User: A tryptophan in a loop near the C-terminus stands out in this site on a cupin type-2 domain-containing protein from Halobacteria. How does my 64-residue minibinder meet that surface?

Target: MEEVPQAACETVEAVDGVHLTQMAVGEEMSVQQFHIDPGAAVPEHSHRHEQVGYVVKGTFTFHVNGEEYVIGPGDSYVVPSEEPHEARNDGEEPVRGIDVFSPPRPNPDWQD

Starting binder: NEKRSLAVLFEMISQLVAALQQARMKLAKDPGDEKVKKRVAKLEKKLKETQAEYKVKKAEDAAQ

Folding the sequences together gives this model.
Amino acid sequence: MEEVPQAACETVEAVDGVHLTQMAVGEEMSVQQFHIDPGAAVPEHSHRHEQVGYVVKGTFTFHVNGEEYVIGPGDSYVVPSEEPHEARNDGEEPVRGIDVFSPPRPNPDWQD
Amino acid sequence: NEKRSLAVLFEMISQLVAALQQARMKLAKDPGDEKVKKRVAKLEKKLKETQAEYKVKKAEDAAQ
């Protein structure tokens, strides 16, 4: 067992208004905490990782395959591998939650 | 140098952020590890460069 306390983790603003905190990383999956400022967006992208998320605070709005999904506090979601998705905070409060990725991030073979 | 989409740039940034944060945690546990220190510096530089490219591409896309 390895504990990963939040106090030992740093937060990085990946793009404007999108703050990410890498946390526990196992052999099969990893946990990333997110904080999305009001009006900020994670642009449409895709990745090989299956992504399972949980919203703690705020309302996180996904756009996937022409559909809109509004995820509130206490709700979860799954984004299958390679499914393009955009996520926005169209509200006036921060959106906070976690994403679990499998396989883990960062990838062992990642370079550049 | 090569033209990249916002989607590709964001995924690169996300991977760099995760790698950098993991390397920083490793360095905090062993501050004298010169190999990890050099990796942190390399990741910091690449992240800044990629974030700058993202901002330029975002502005270019918005102008169209």

Model: All structures and binding effects here are computed predictions, not experimental measurements. The binder's first helix supplies most of the interface. Its Gln15, Leu16 and Ala19 gather around that tryptophan, target Trp110, while its Phe10 rests among target Val15, Val42, Pro43 and His45. The second helix adds Leu43, Gln51 and Tyr54. Each candidate is compared with its parent, the best design so far.

User: What does binder Leu16 to Met do?

Model: Predicted binding is about the same, so the parent stays. Either side chain reaches from the first helix to target Trp110, although with methionine, binder Ala19 and Leu43 lose touch with that residue.

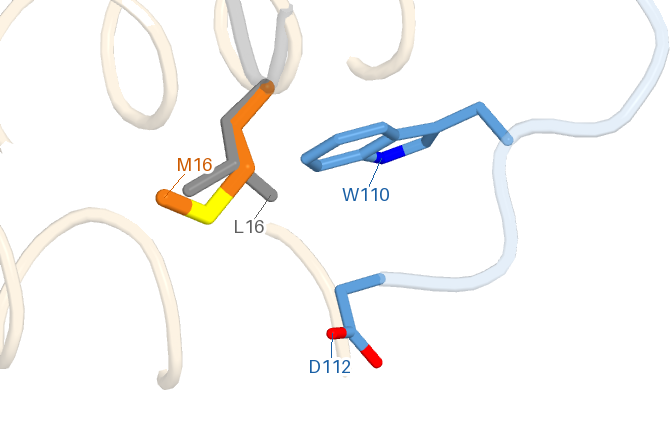
Leu16 to Met near target Trp110 and Asp112, with the old side chain gray, the new one orange and target residues blue. Here and below, any dashes link polar atoms that lie close in one sampled model; a bond that most other predictions lack is treated as absent in the text.

User: And Gln22 to Tyr with Lys46 to Arg in the binder?

Model: This candidate is predicted to bind better and becomes the parent. On the first helix, Tyr22 keeps glutamine's contact with target Pro106 and adds target Val25. On the second, Lys46 only grazes target Asp112, and arginine finds no lasting partner. An aromatic ring covering nonpolar surface plausibly explains the gain, but neither mutation is tested alone.

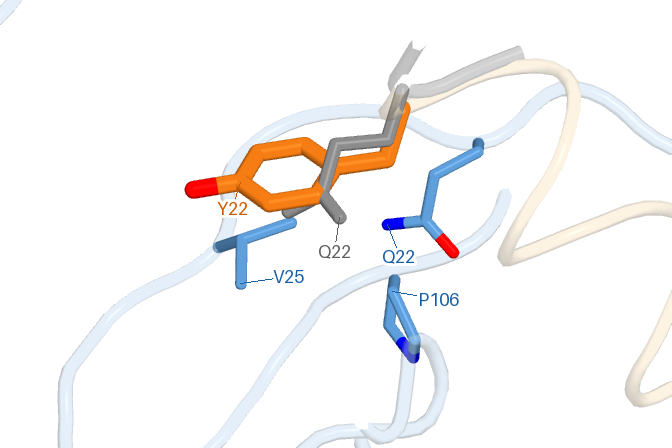
Binder Gln22 to Tyr beside target Gln22, Val25 and Pro106.

User: What about binder Gln21 to Tyr?

Model: It is predicted to bind far worse and is dropped. From the first helix, glutamine hydrogen-bonds to the backbone of target Glu10, Leu20 and Gln22. Tyrosine loses those bonds and lies against target Cys9 and Gln22, while binder Val17 parts from target Ala14. The ring may be too bulky for this spot.

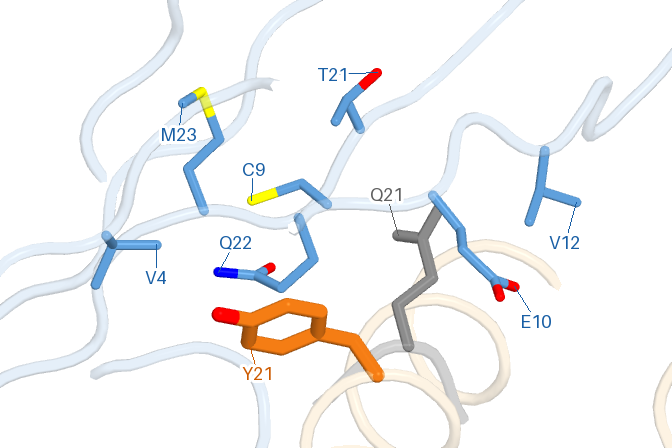
Gln21 to Tyr with target Cys9, Glu10, Val12 and Gln22.

User: How does binder Ser14 to Gln fare?

Model: It is roughly level by the score and is not kept. Serine, on the first helix, only brushes target Leu20 and Arg105, whereas glutamine presses against both and hydrogen-bonds to target His45. Binder Arg24 meanwhile loses its packing against target Glu10. Added contacts need not bring a net gain.

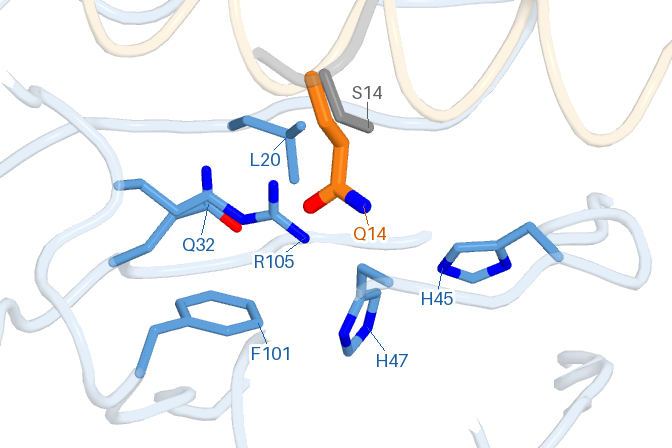
Ser14 to Gln among target Leu20, His45 and Arg105.

User: Suppose the binder takes Glu11 to Asn and Met25 to Leu.

Model: The pair is inferior by the score, so the parent stands. Both sit on the first helix. Glu11 touches target His47 and forms a salt bridge with target Arg105; asparagine instead hydrogen-bonds to target Arg105 and Asp109. Position 25 moves from target Gln22 to Ala8 and Cys9. Losing the charge pair may be the cost, though leucine could contribute.

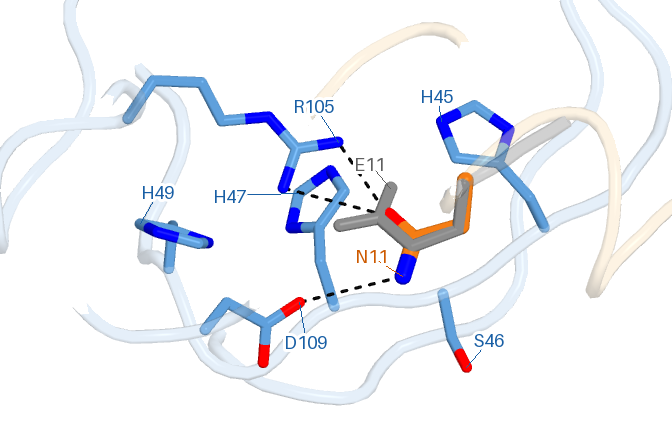
Glu11 to Asn near target His47, Arg105 and Asp109.

User: What of Leu43 to Met with Gln51 to Arg, on the binder's second helix?

Model: This candidate is predicted to bind worse and is set aside. Position 43 has no stable target contact in either parent or candidate, and arginine keeps glutamine's hydrogen bonds to the backbone of target Glu13 and Ala14. The contacts do not explain the decline.

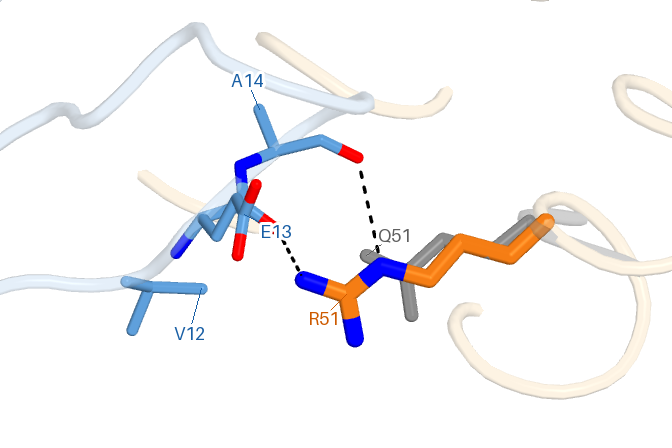
Gln51 to Arg alongside target Val12, Glu13 and Ala14.

User: And binder Ile13 to Arg with Gln21 to Thr?

Model: By the score it is far inferior, and neither mutation is kept. In the parent, Ile13 on the first helix rests against target Ala14, and binder Gln21 bonds to the target backbone. The candidate cannot be placed reliably on the target, so its contacts and each mutation's share of the loss are unknown.

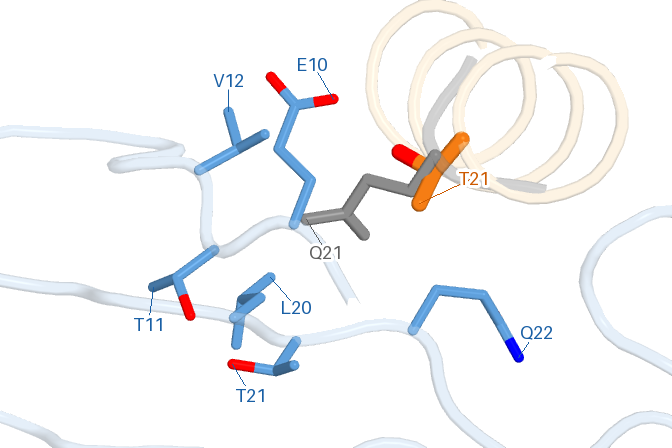
Gln21 to Thr with target Glu10, Val12, Leu20 and Gln22.

User: What if binder Gln21 to Thr comes with Val17 to Met?

Model: That combination is predicted to bind far worse, leaving the parent in place. Met17 keeps valine's contacts with target Val12 and Ala14 and adds target Leu20. Threonine touches target Gln22 but makes none of glutamine's backbone bonds. Elsewhere, binder Arg39 gains a salt bridge to target Asp112, and binder Arg24 loses packing against target Glu10. Threonine is the common suspect in these two candidates, though it is not isolated.

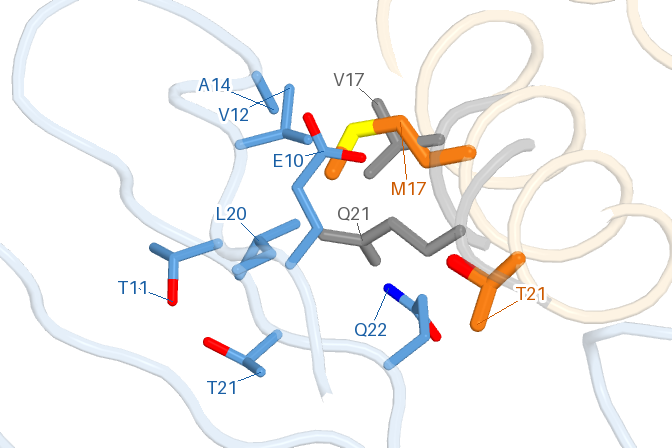
Gln21 to Thr and Val17 to Met facing target Val12, Ala14, Leu20 and Gln22.

User: How about binder Gln51 to Ile alone?

Model: It is inferior by the score and is discarded. Isoleucine's side chain cannot hydrogen-bond to the backbone of target Glu13 and Ala14, and it merely skims the latter. Binder Tyr54 also loses target Pro43. This suggests that the target strand prefers a polar partner here.

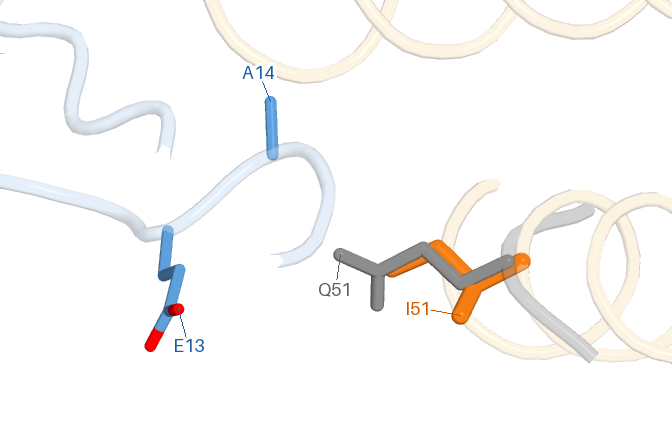
Gln51 to Ile beside target Glu13 and Ala14.

User: What happens with binder Glu11 to Leu and Gln51 to Tyr?

Model: The candidate is predicted to bind much worse, so the parent remains. Leucine gives up the salt bridge to target Arg105 and makes only glancing contacts. Tyrosine lies against target Ala14 and bonds to its backbone, but the bond to target Glu13 goes, as does binder Tyr54's contact with target Pro43. Both mutations may weaken polar anchors.

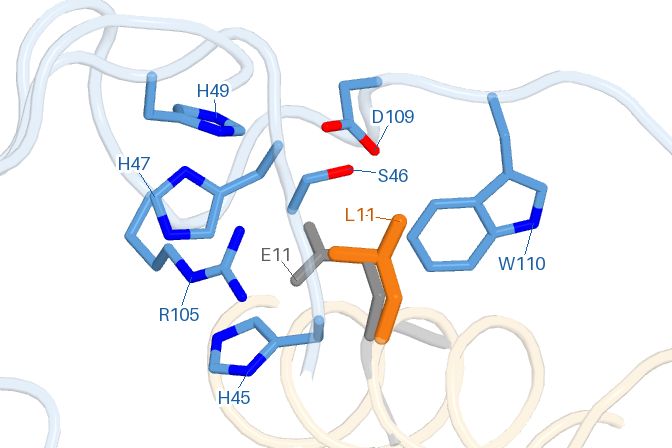
Glu11 to Leu near target Ser46, His47 and Arg105.

User: And binder Gln15 to Pro with Leu16 to Met?

Model: These are inferior by the score and are not carried forward. Both new residues touch target Trp110, and binder Glu11 gains contact with target His45 and Ser46, but Gln15's hydrogen bond to target Arg105 disappears. Proline also tends to disrupt helices. Since Met16 alone is about neutral in the starting binder, proline is the likelier cause.

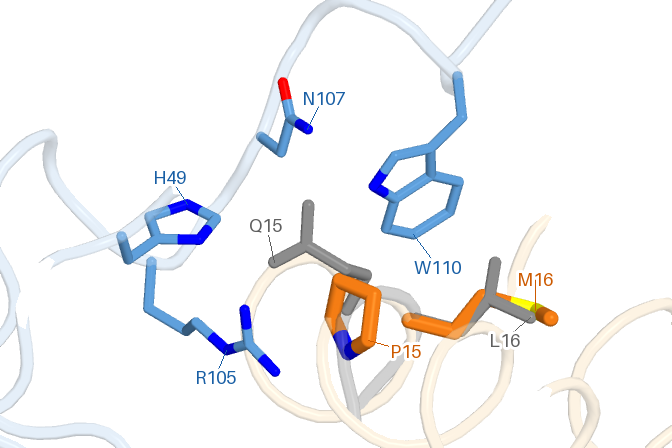
Gln15 to Pro and Leu16 to Met with target Arg105 and Trp110.

User: What does binder Arg24 to Ala do?

Model: Predicted binding is essentially unchanged, and the parent keeps arginine. Alanine removes this first-helix position's packing and salt bridge with target Glu10. That pair apparently contributes little, perhaps because water competes for both charges.

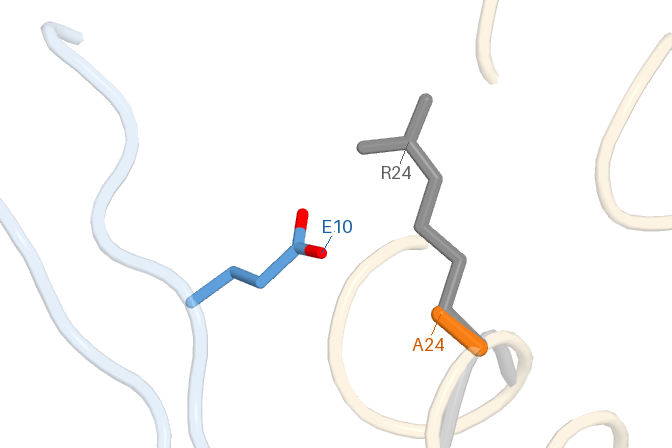
Arg24 to Ala opposite target Glu10.

User: How do binder Met25 to Gln and Val36 to Leu fare?

Model: Together they are superior by the score, giving a new parent. Where methionine simply leans on target Gln22, glutamine hydrogen-bonds to that residue's backbone. Position 36, on the second helix, has no persistent target contact either way. The new bond is a plausible reason, but leucine could help within the binder's own fold.

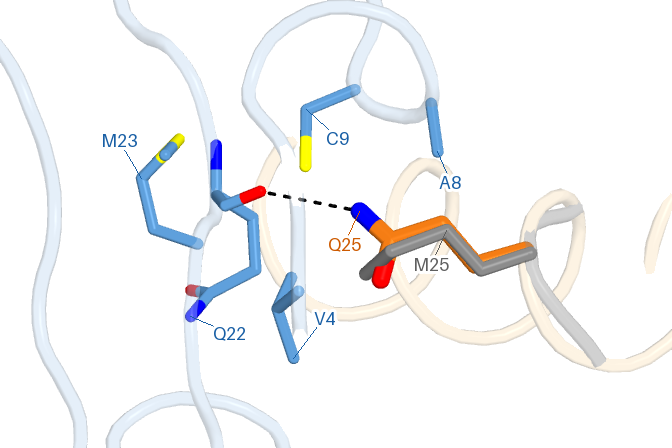
Met25 to Gln near target Cys9, Gln22 and Met23.

User: What about binder Gln51 to Ser with Tyr54 to Arg?

Model: This candidate is predicted to bind far worse and is dropped. Serine loses the backbone bonds to target Glu13 and Ala14, probably for lack of reach. Arginine keeps tyrosine's contact with target Val15 but not Pro43, and binder Arg24 loses packing against target Glu10. The second helix seems to lose much of its hold.

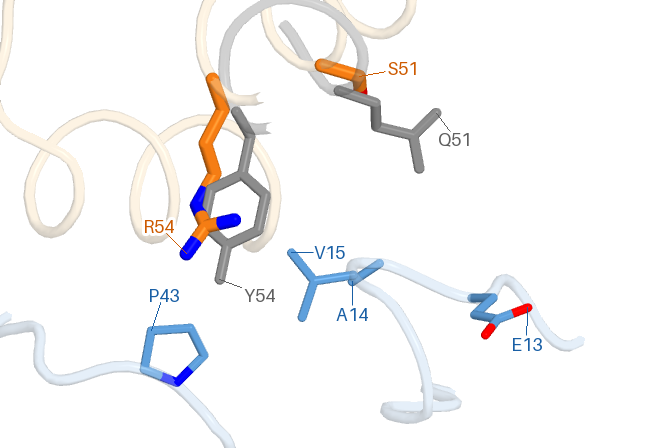
Tyr54 to Arg and Gln51 to Ser with target Glu13, Ala14, Val15 and Pro43.

User: And binder Ile13 to Leu?

Model: The leucine version is predicted to bind worse, so isoleucine stays. Isoleucine sits against target Ala14, whereas leucine hardly reaches target Ala14 or Val15. The two are isomers, so the position of the branch probably matters more than hydrophobicity alone.

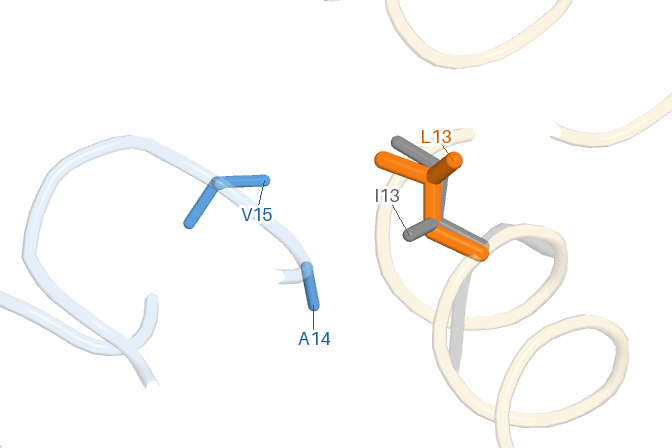
Ile13 to Leu beside target Ala14 and Val15.

User: What comes of binder Ala18 to Leu with Gln51 to Tyr?

Model: The result is far inferior by the score and is not kept. On the first helix, leucine retains alanine's contacts with target Arg105 and Pro106 and adds target Gln22 and Gln32. Tyrosine again loses the bond to target Glu13, while binder Tyr54 and Arg24 lose packing against target Pro43 and Glu10, respectively. Tyrosine is suspect, though crowding by leucine is also possible.

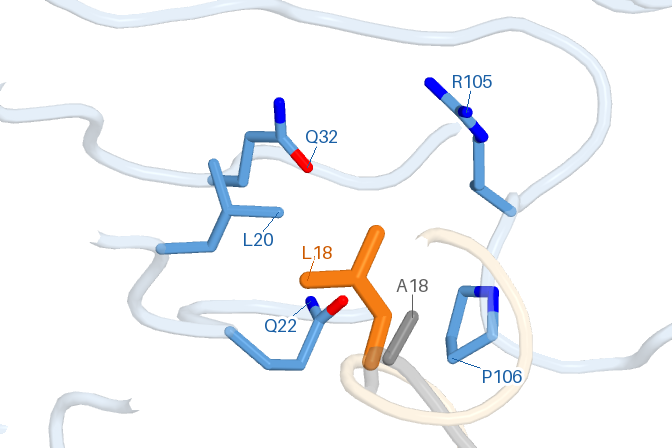
Ala18 to Leu among target Gln22, Gln32, Arg105 and Pro106.

User: How does binder Gln21 to Gly fare?

Model: It is predicted to bind better and is carried forward. Glycine gives up glutamine's backbone bonds and only grazes target Gln22, but binder Gln25 gains a bond to the backbone of target Met23. Having no side chain may let the helix settle in a way that bulky tyrosine and branched threonine cannot. Those candidates lack Gln25, however, so the benefit may depend on it.

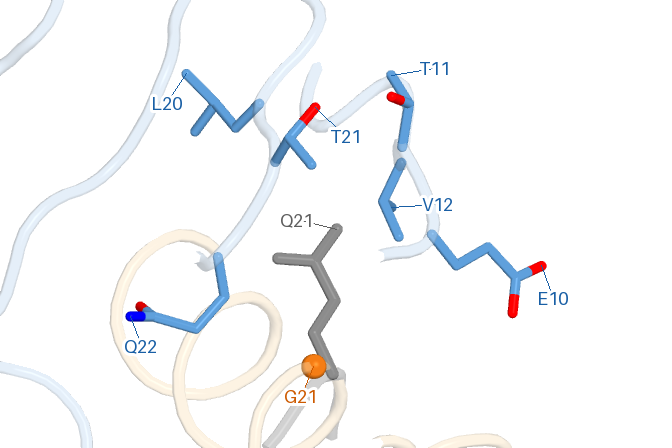
Gln21 to Gly with target Glu10, Val12, Leu20 and Gln22.

User: Which design is best overall?

Model: The Gly21 candidate, which is predicted to bind far better than the starting binder. It carries Gln21 to Gly, Gln22 to Tyr, Met25 to Gln, Val36 to Leu and Lys46 to Arg.

Final binder: NEKRSLAVLFEMISQLVAALGYARQKLAKDPGDEKLKKRVAKLEKRLKETQAEYKVKKAEDAAQ

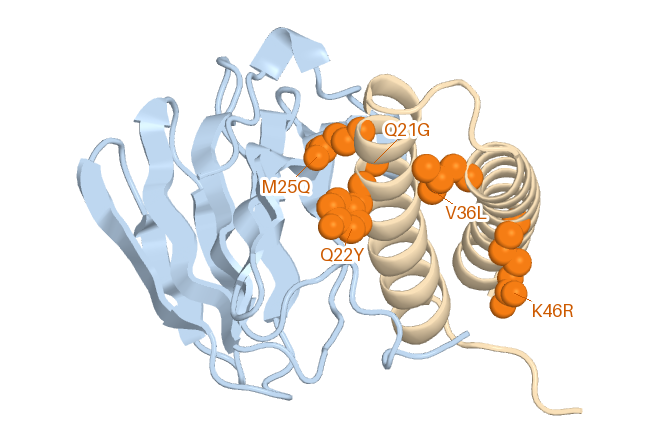
The final complex, with the target pale blue, the binder pale orange and side chains that differ from the start as orange spheres.

User: What does this target want from a binder?

Model: The predictions favor well-fitted nonpolar side chains together with hydrogen bonds to the target backbone. On the binder's first helix, aromatic Phe10 covers target Val15, Val42, Pro43 and His45, though no mutation tests it. Branched Ile13 and Val17 meet the target strand around Ala14, small Ala18 sits against target Arg105 and Pro106, and Tyr22 covers target Val25 and Pro106. On the second helix, Tyr54 spans target Val15 and Pro43.

Among polar groups, the predictions favor binder Gln51 for the backbone of target Glu13 and Ala14, and binder Gln25 for that of target Gln22 and Met23, with glycine a helical turn away at position 21. Acidic Glu11 and polar Gln15 on the binder engage target Arg105, while binder Arg24's salt bridge appears dispensable.

They disfavor tyrosine at binder position 21, leucine at 13 and isoleucine at 51. Paired mutations also argue, less directly, against the other replacements tried at 51, threonine at 21, proline at 15 and removing the charge at 11. Extra contacts alone are a poor guide to predicted binding.